# Fitting a minibinder to a helix and its neighboring loops

How do you cover a patch of greasy side chains when polar and charged groups run right alongside it? Burying carbon is favorable, but a polar group that loses its water needs a new partner. That is the problem posed by this site on the phosphotransferase system mannitol/fructose-specific IIA component (Ntr-type) from Spirochaetota. All structures and outcomes here are computed, not measured.

Target: MNYRVNAVEAQVFFDNGSVVWELESETKYDAIHEVIYRSPIFRNLPGFDLDQFYQVVHHRESLQSTGFGHGVAVAHGRTPMVADSVVALGVSRQGIDYQAMDNRPVHLLFVVATHPDQQLNYLKVLSSLITLVRQESFRREIFACLCQEEIEEKLCHGMARILMKTGRRESFTL

Starting 78-residue minibinder: MSETIRYLYRMEDKLLRAAEVEPQSDEWWDLVKEGIQDLIDALEAYEREPDPEAPETLAEIKRKLAADPRLAKIVALL

Computed backbone of the complex, before any changes:
């Protein structure tokens, strides 16, 4: 089932197969590759070339690490092969050697594809991901899940809740 | 001074302040998130009322921010 989170500010898709449980890879680029190639949300996307997208994300990551602490990384790439933003999550209980800012392993690896003309949408998705994953309680809830479907539900519910709340937004134009 | 430029100055101030605090602290995250929100507001303001003196795309803004090495890690997230 496709989870479309639709707020005035952003659209993001979470779907069955948006979560890879568990990642087997132990290093950064292997893990990024694994999320892209094992996630049905990318594999089943019409017109989506997995190799091209991996190359875009690999290049972006090589310029500066996206591992920004609390066991989280947000690897991303801009590609016209998606209409908006598509988000996949890889979960690694053992941890990934990602060269994150805090020099700790990454346990939650997000991989985001965003259309180049939807950069504003990407920023709103990024802001929402940051708000969600900085909460230790959310991270622990993910690790307490017993199956991939539970993780997908928690991710979708958490993102929907945050995207509906904009503490700094003015009134919407109808 | 246009709303776009005003938001960009606020954004830059937040990100430079983030570079001065402990990475991944609560304060660091607050500043980064607020800076991203100011960036969102700047881009939306440009769409409403373009300013020829302001950068019009995220790519231009990232290039200008990346000129400051204190901001390199944050720019990578954008």

Each variant edits the binder's best version so far, called the current lead. Edits carry forward only when a variant becomes the lead.

## 1. K62Y and L78Q

Binder K62, in helix 3, sits near the like charges of target R60 and R78. The terminal L78 hydrogen-bonds to target R78 through its backbone. Grafting both edits onto the starting design loosens its predicted grip.

Q78 adds contacts with target Q119 and L123, but binder L58 loses those same partners, and Y62 finds no steady contact. That trade may outweigh any relief from repulsion.

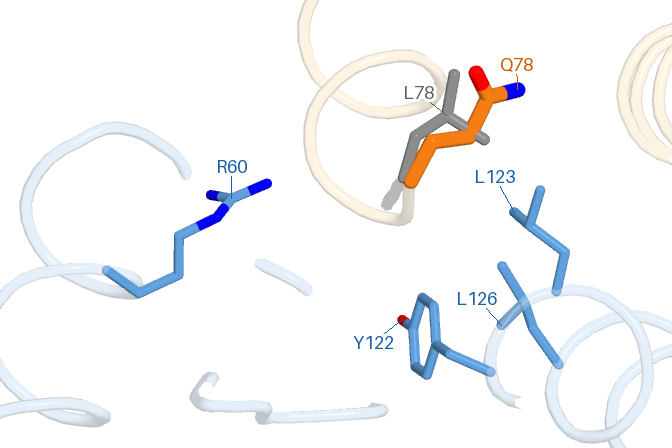
L78Q near target R60, Y122, L123 and L126, with the old side chain gray, the new one orange and target residues blue. The close-ups each come from a single predicted structure, whose polar contacts are dashed; some don't hold up in repeat predictions, and the text doesn't count them.

## 2. K33L

K33, in binder helix 2, rests against target T131. The K33L variant is a stronger predicted binder and becomes the current lead.

Leucine settles against target S127 and I130. A nonpolar side chain probably suits the neighborhood of I130 better than a charge that needs water.

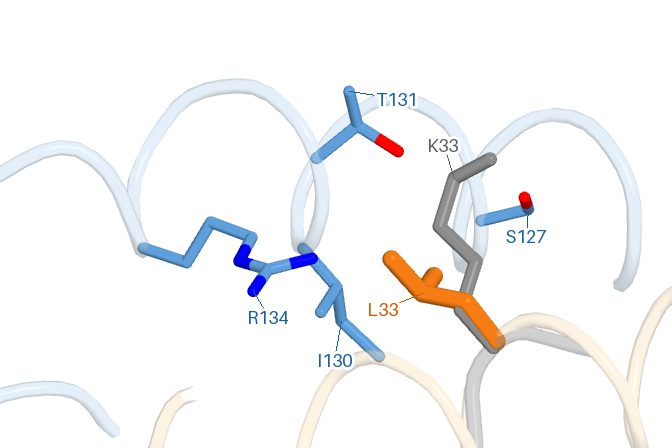
K33L beside target S127, I130, T131 and R134.

## 3. I36V and K62Y

I36, in binder helix 2, touches target L126, while K62 faces the two target arginines. With these edits, the modelled interaction is essentially undisturbed.

The shorter V36 only grazes target L123 and S127, and Y62 brushes Q119. A new hydrogen bond from binder K73 to target Q64 may offset the lost packing.

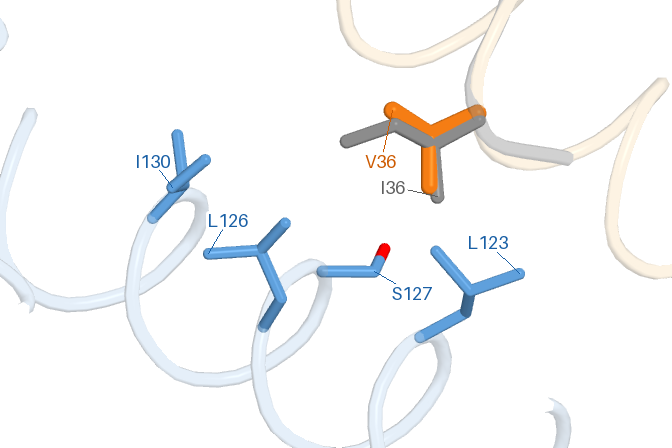
I36V beside target L123, L126, S127 and I130.

## 4. I36N and L78I

Binder I36 leans on target L126, and the L78 backbone bonds to target R78. Adding this pair to the current lead leaves its predicted grip about the same.

N36 hydrogen-bonds to the target L123 backbone, which may repay the cost of a polar group here. I78 also touches L123, and its backbone bond moves to target Q119.

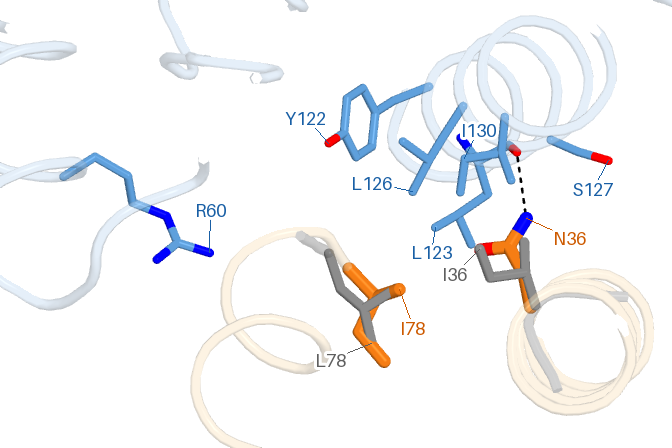
L78I and I36N with target R60, Y122, L123, L126, S127 and I130.

## 5. I40T and L77V

I40, in binder helix 2, contacts target L120, L123 and K124. L77, in helix 4, touches target F68 and makes a backbone hydrogen bond to Y122. The variant is predicted to bind about as well as the current lead.

T40 only skims target L120 and L123, while V77 stays against F68 and binder L78 takes over the Y122 bond. The contacts do not explain why thinner packing costs so little.

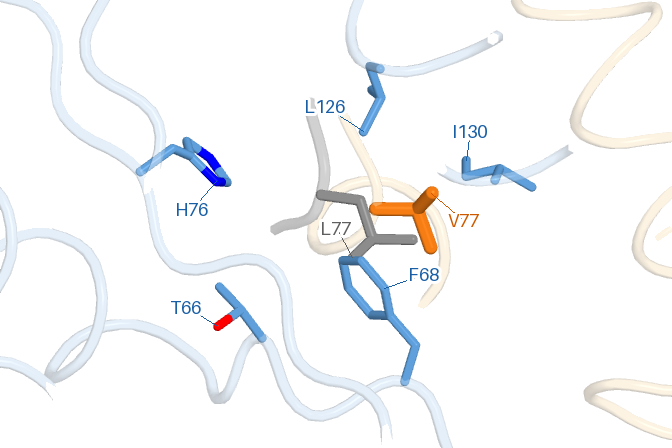
L77V among target T66, F68, H76, L126 and I130.

## 6. L77V

This time binder L77, the partner of target F68 and Y122, changes alone. The computed interaction is largely undisturbed.

Valine keeps both contacts and also meets target T66 and L126, so a smaller hydrophobic residue appears sufficient.

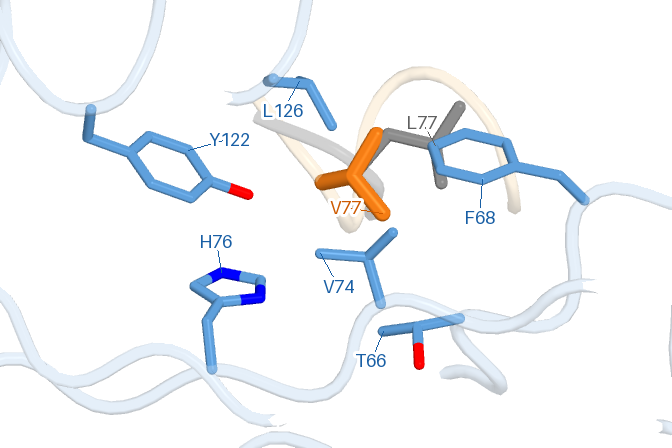
L77V with target T66, F68, V74, H76, Y122 and L126.

## 7. I5E and L33F

I5, in binder helix 1, has no steady target contact, while L33 lies against target S127 and I130. Grafting on these edits greatly loosens the predicted grip.

F33 makes only glancing contacts, and binder D26 loses its salt bridge and backbone bond to target R134. The ring may be too bulky, though E5 could also unsettle the binder's fold.

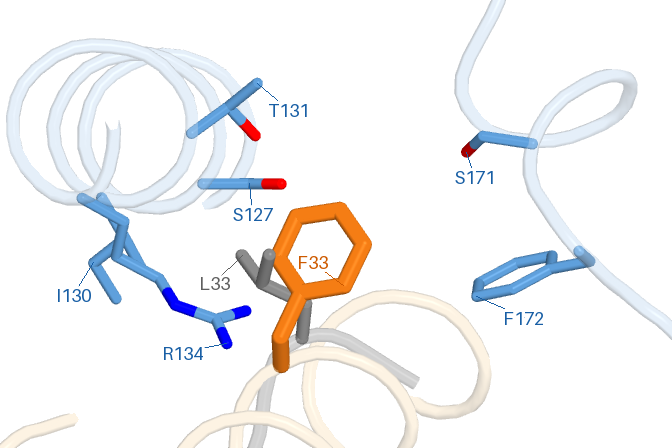
L33F near target S127, I130, T131 and R134.

## 8. I36K and L77Q

Binder I36 and L77 cover the hydrophobic target residues L126 and F68, respectively. This variant is a far weaker predicted binder than the current lead.

The binder shifts position. K36 hardly reaches the target helix, and Q77 gives up target F68 and Y122 for a hydrogen bond to Q64. Losing both nonpolar contacts at once is a likely cause.

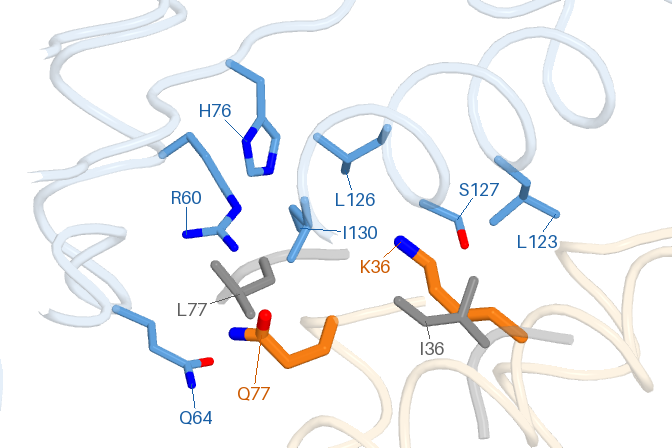
L77Q and I36K with target R60, Q64, H76, L123, L126, S127 and I130.

## 9. Q24I and E49D

Both positions lie in binder loops. Q24 touches and hydrogen-bonds to target F68 and H70, whereas E49 has no steady target partner. With these edits, the predicted interaction is reinforced, and both pass into the current lead.

I24 gives up F68 but keeps the backbone bond to H70 and nestles against target G69, H70 and D102. D49 still makes no lasting contact. Packing at 24 is the likelier explanation, although neither edit is tested alone.

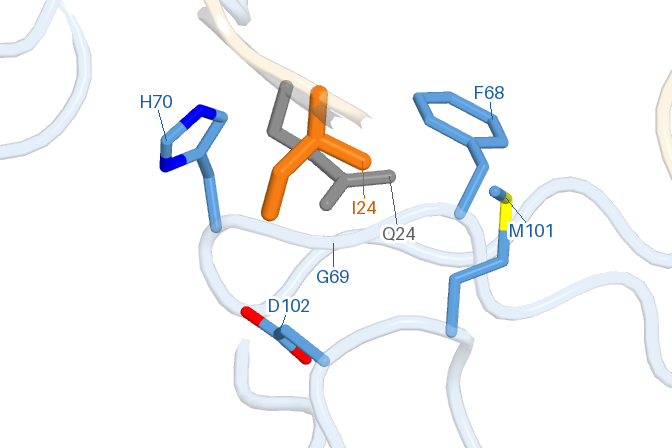
Q24I beside target F68, G69, H70, M101 and D102.

## 10. E3S and L33F

E3, in binder helix 1, brushes target L174, and L33 sits against target S127 and I130. Adding the pair sharply weakens the current lead's modelled grip.

S3 has no steady contact, F33 loses target I130, and binder D26 again lets go of R134. Seeing this with a different companion edit points toward the phenylalanine.

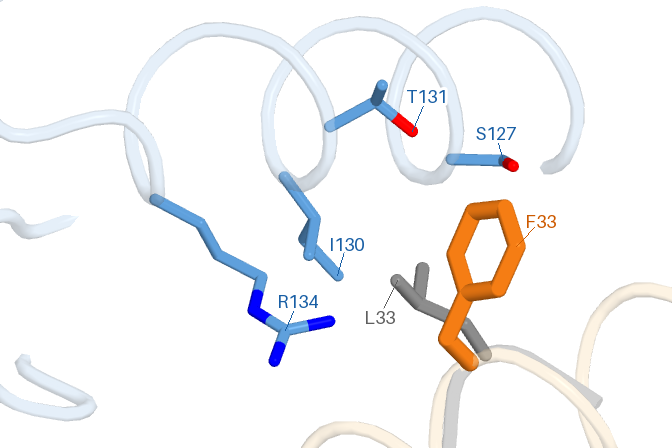
L33F with target S127, I130, T131 and R134.

## 11. E44R and L77Y

E44, in binder helix 2, touches target L120 and forms a salt bridge with K124. Binder L77 contacts target T66 and Y122. The variant is predicted to be about as effective as the current lead.

R44 faces a like charge in target K124 but finds a salt bridge with E9. Y77 spreads across target T66, F68, V74, H76 and L126. Gains and costs may cancel.

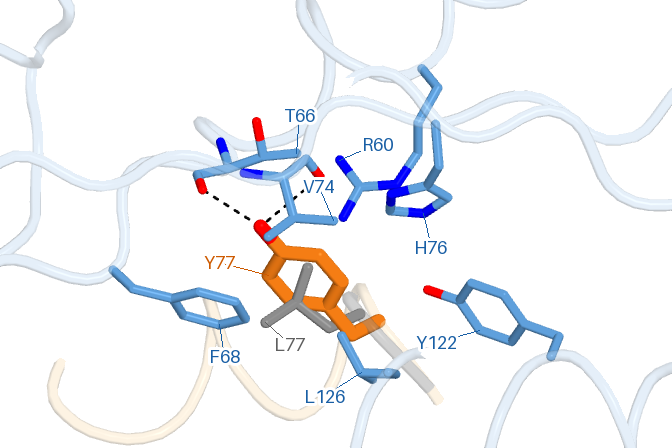
L77Y among target T66, F68, V74, H76, Y122 and L126.

## 12. D41Y and K73R

D41, in binder helix 2, has no steady target contact in the current lead. K73, in helix 4, touches target M101. After both edits, the computed interaction is much as before.

Y41 finds no partner. R73 adds hydrogen bonds to target S65 and the backbones of G67 and Q99, but these may merely replace bonds to water.

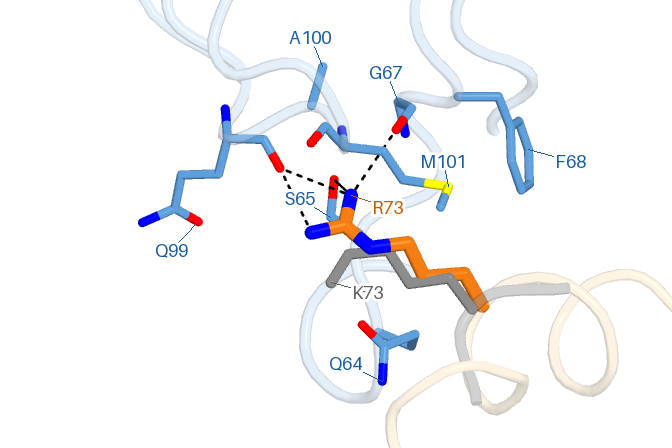
K73R near target Q64, S65, G67, Q99 and M101.

## 13. D41N

Binder D41, still without a steady target partner, loses its charge. This edit leaves the predicted grip essentially unchanged.

N41 makes no lasting contact either, suggesting that this position contributes little.

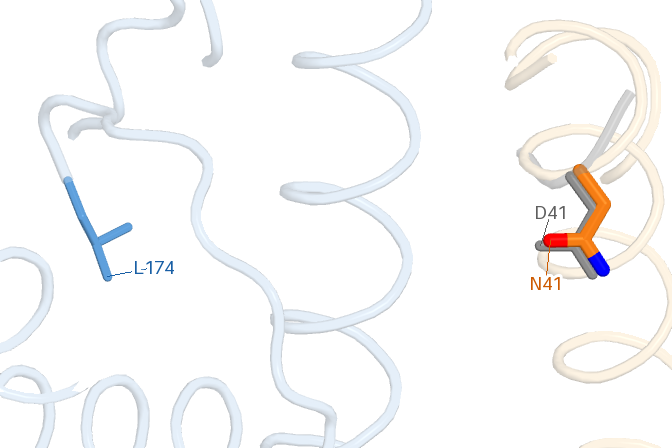
D41N with target L174.

## 14. L33F and L78F

Binder L33 contacts target S127 and I130, while L78 lightly brushes target R78, Q119, L123 and L126. The variant is predicted to bind far more weakly than the current lead.

F78 makes backbone bonds to target R78 and Q119, but F33 again fails to settle against I130. Although L33F is never isolated, the repeated pattern suggests that the ring fits poorly.

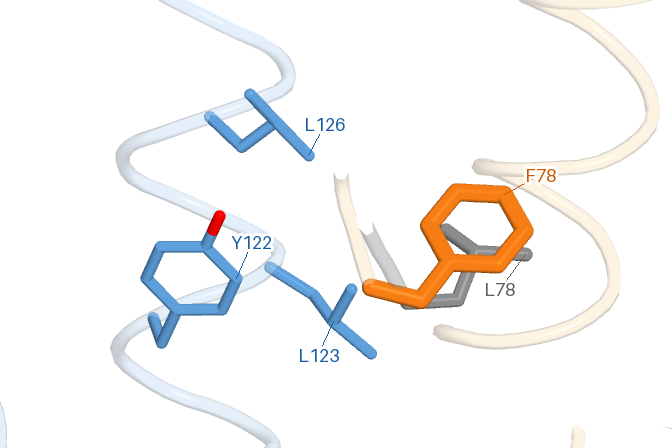
L78F beside target Y122, L123 and L126.

## 15. W29Y and K73H

W29, in binder helix 2, spans target F68, I130 and R134, and K73 rests on target M101. With these edits, the modelled interaction is reinforced, and the variant becomes the current lead.

Y29 keeps the tryptophan's partners and adds a hydrogen bond to target H70, though binder I24 loses its own. H73 bonds to target Q64 and the M101 backbone. Both rings combine packing with hydrogen bonding, and either or both could supply the gain.

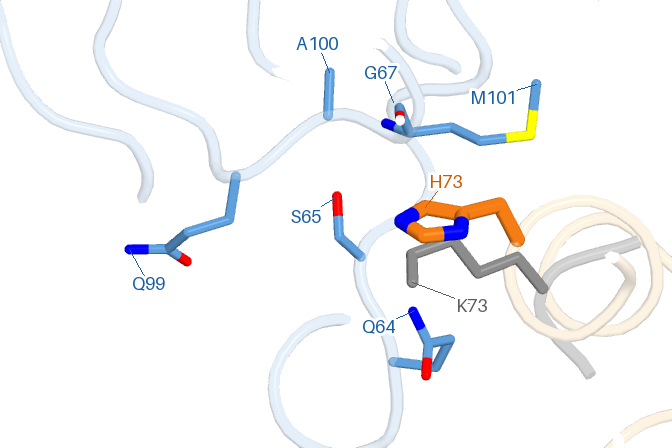
K73H near target Q64, S65, G67, Q99, A100 and M101.

## 16. I74R and L78R

I74, in binder helix 4, grazes target F68, and the L78 backbone bonds to target Q119. Grafting on the two arginines greatly loosens the predicted grip.

R74 hydrogen-bonds to target Q64, but the binder's new R78 presses against the positive target R60. Binder W28 also loses target F68, and Y29 loses its bond to H70. Repulsion is a plausible cause, as is disturbed packing around position 74.

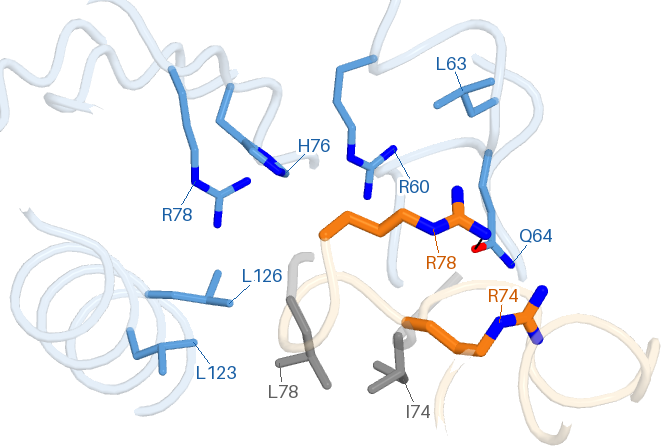
L78R and I74R with target R60, Q64, H76, R78, L123 and L126.

## What this target wants

The best design is variant 15, which carries Q24I, W29Y, K33L, E49D and K73H. Its predicted binding is far better than the starting design's, and its interface is modelled with confidence.

Final sequence: MSETIRYLYRMEDKLLRAAEVEPISDEWYDLVLEGIQDLIDALEAYERDPDPEAPETLAEIKRKLAADPRLAHIVALL

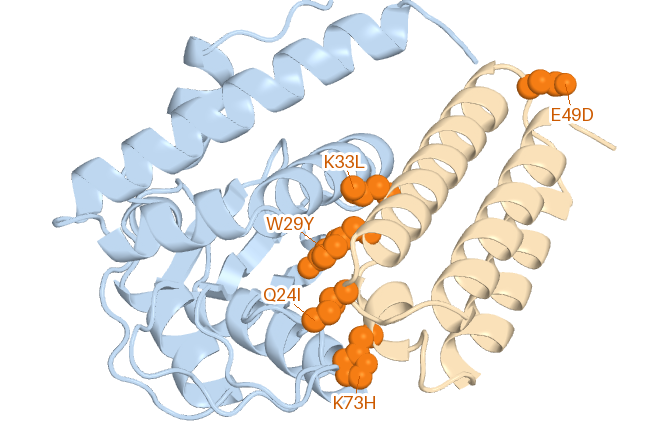
The final complex, with the target pale blue, the binder pale orange and side chains that differ from the start as orange spheres.

The predictions favor a nonpolar stripe of binder L33, I36, L39, I40 and L43 along the target helix from Q119 to I130. Leucine at 33 is the only improvement traced to a single edit, while 36 and 40 tolerate some smaller or neutral polar residues. Acidic residues flank the stripe, with binder D26 and D30 pairing with target R134, and E44 with target K124.

Against the target's loops, the favored combination is isoleucine at 24, tryptophan at 28, and hydrogen-bonding rings at 29 and 73. Binder position 77 accepts leucine, valine or tyrosine, all able to cover target F68.

The predictions argue against phenylalanine at 33, lysine at 36 together with glutamine at 77, and paired arginines at 74 and 78, where the binder's tail approaches target R60 and R78.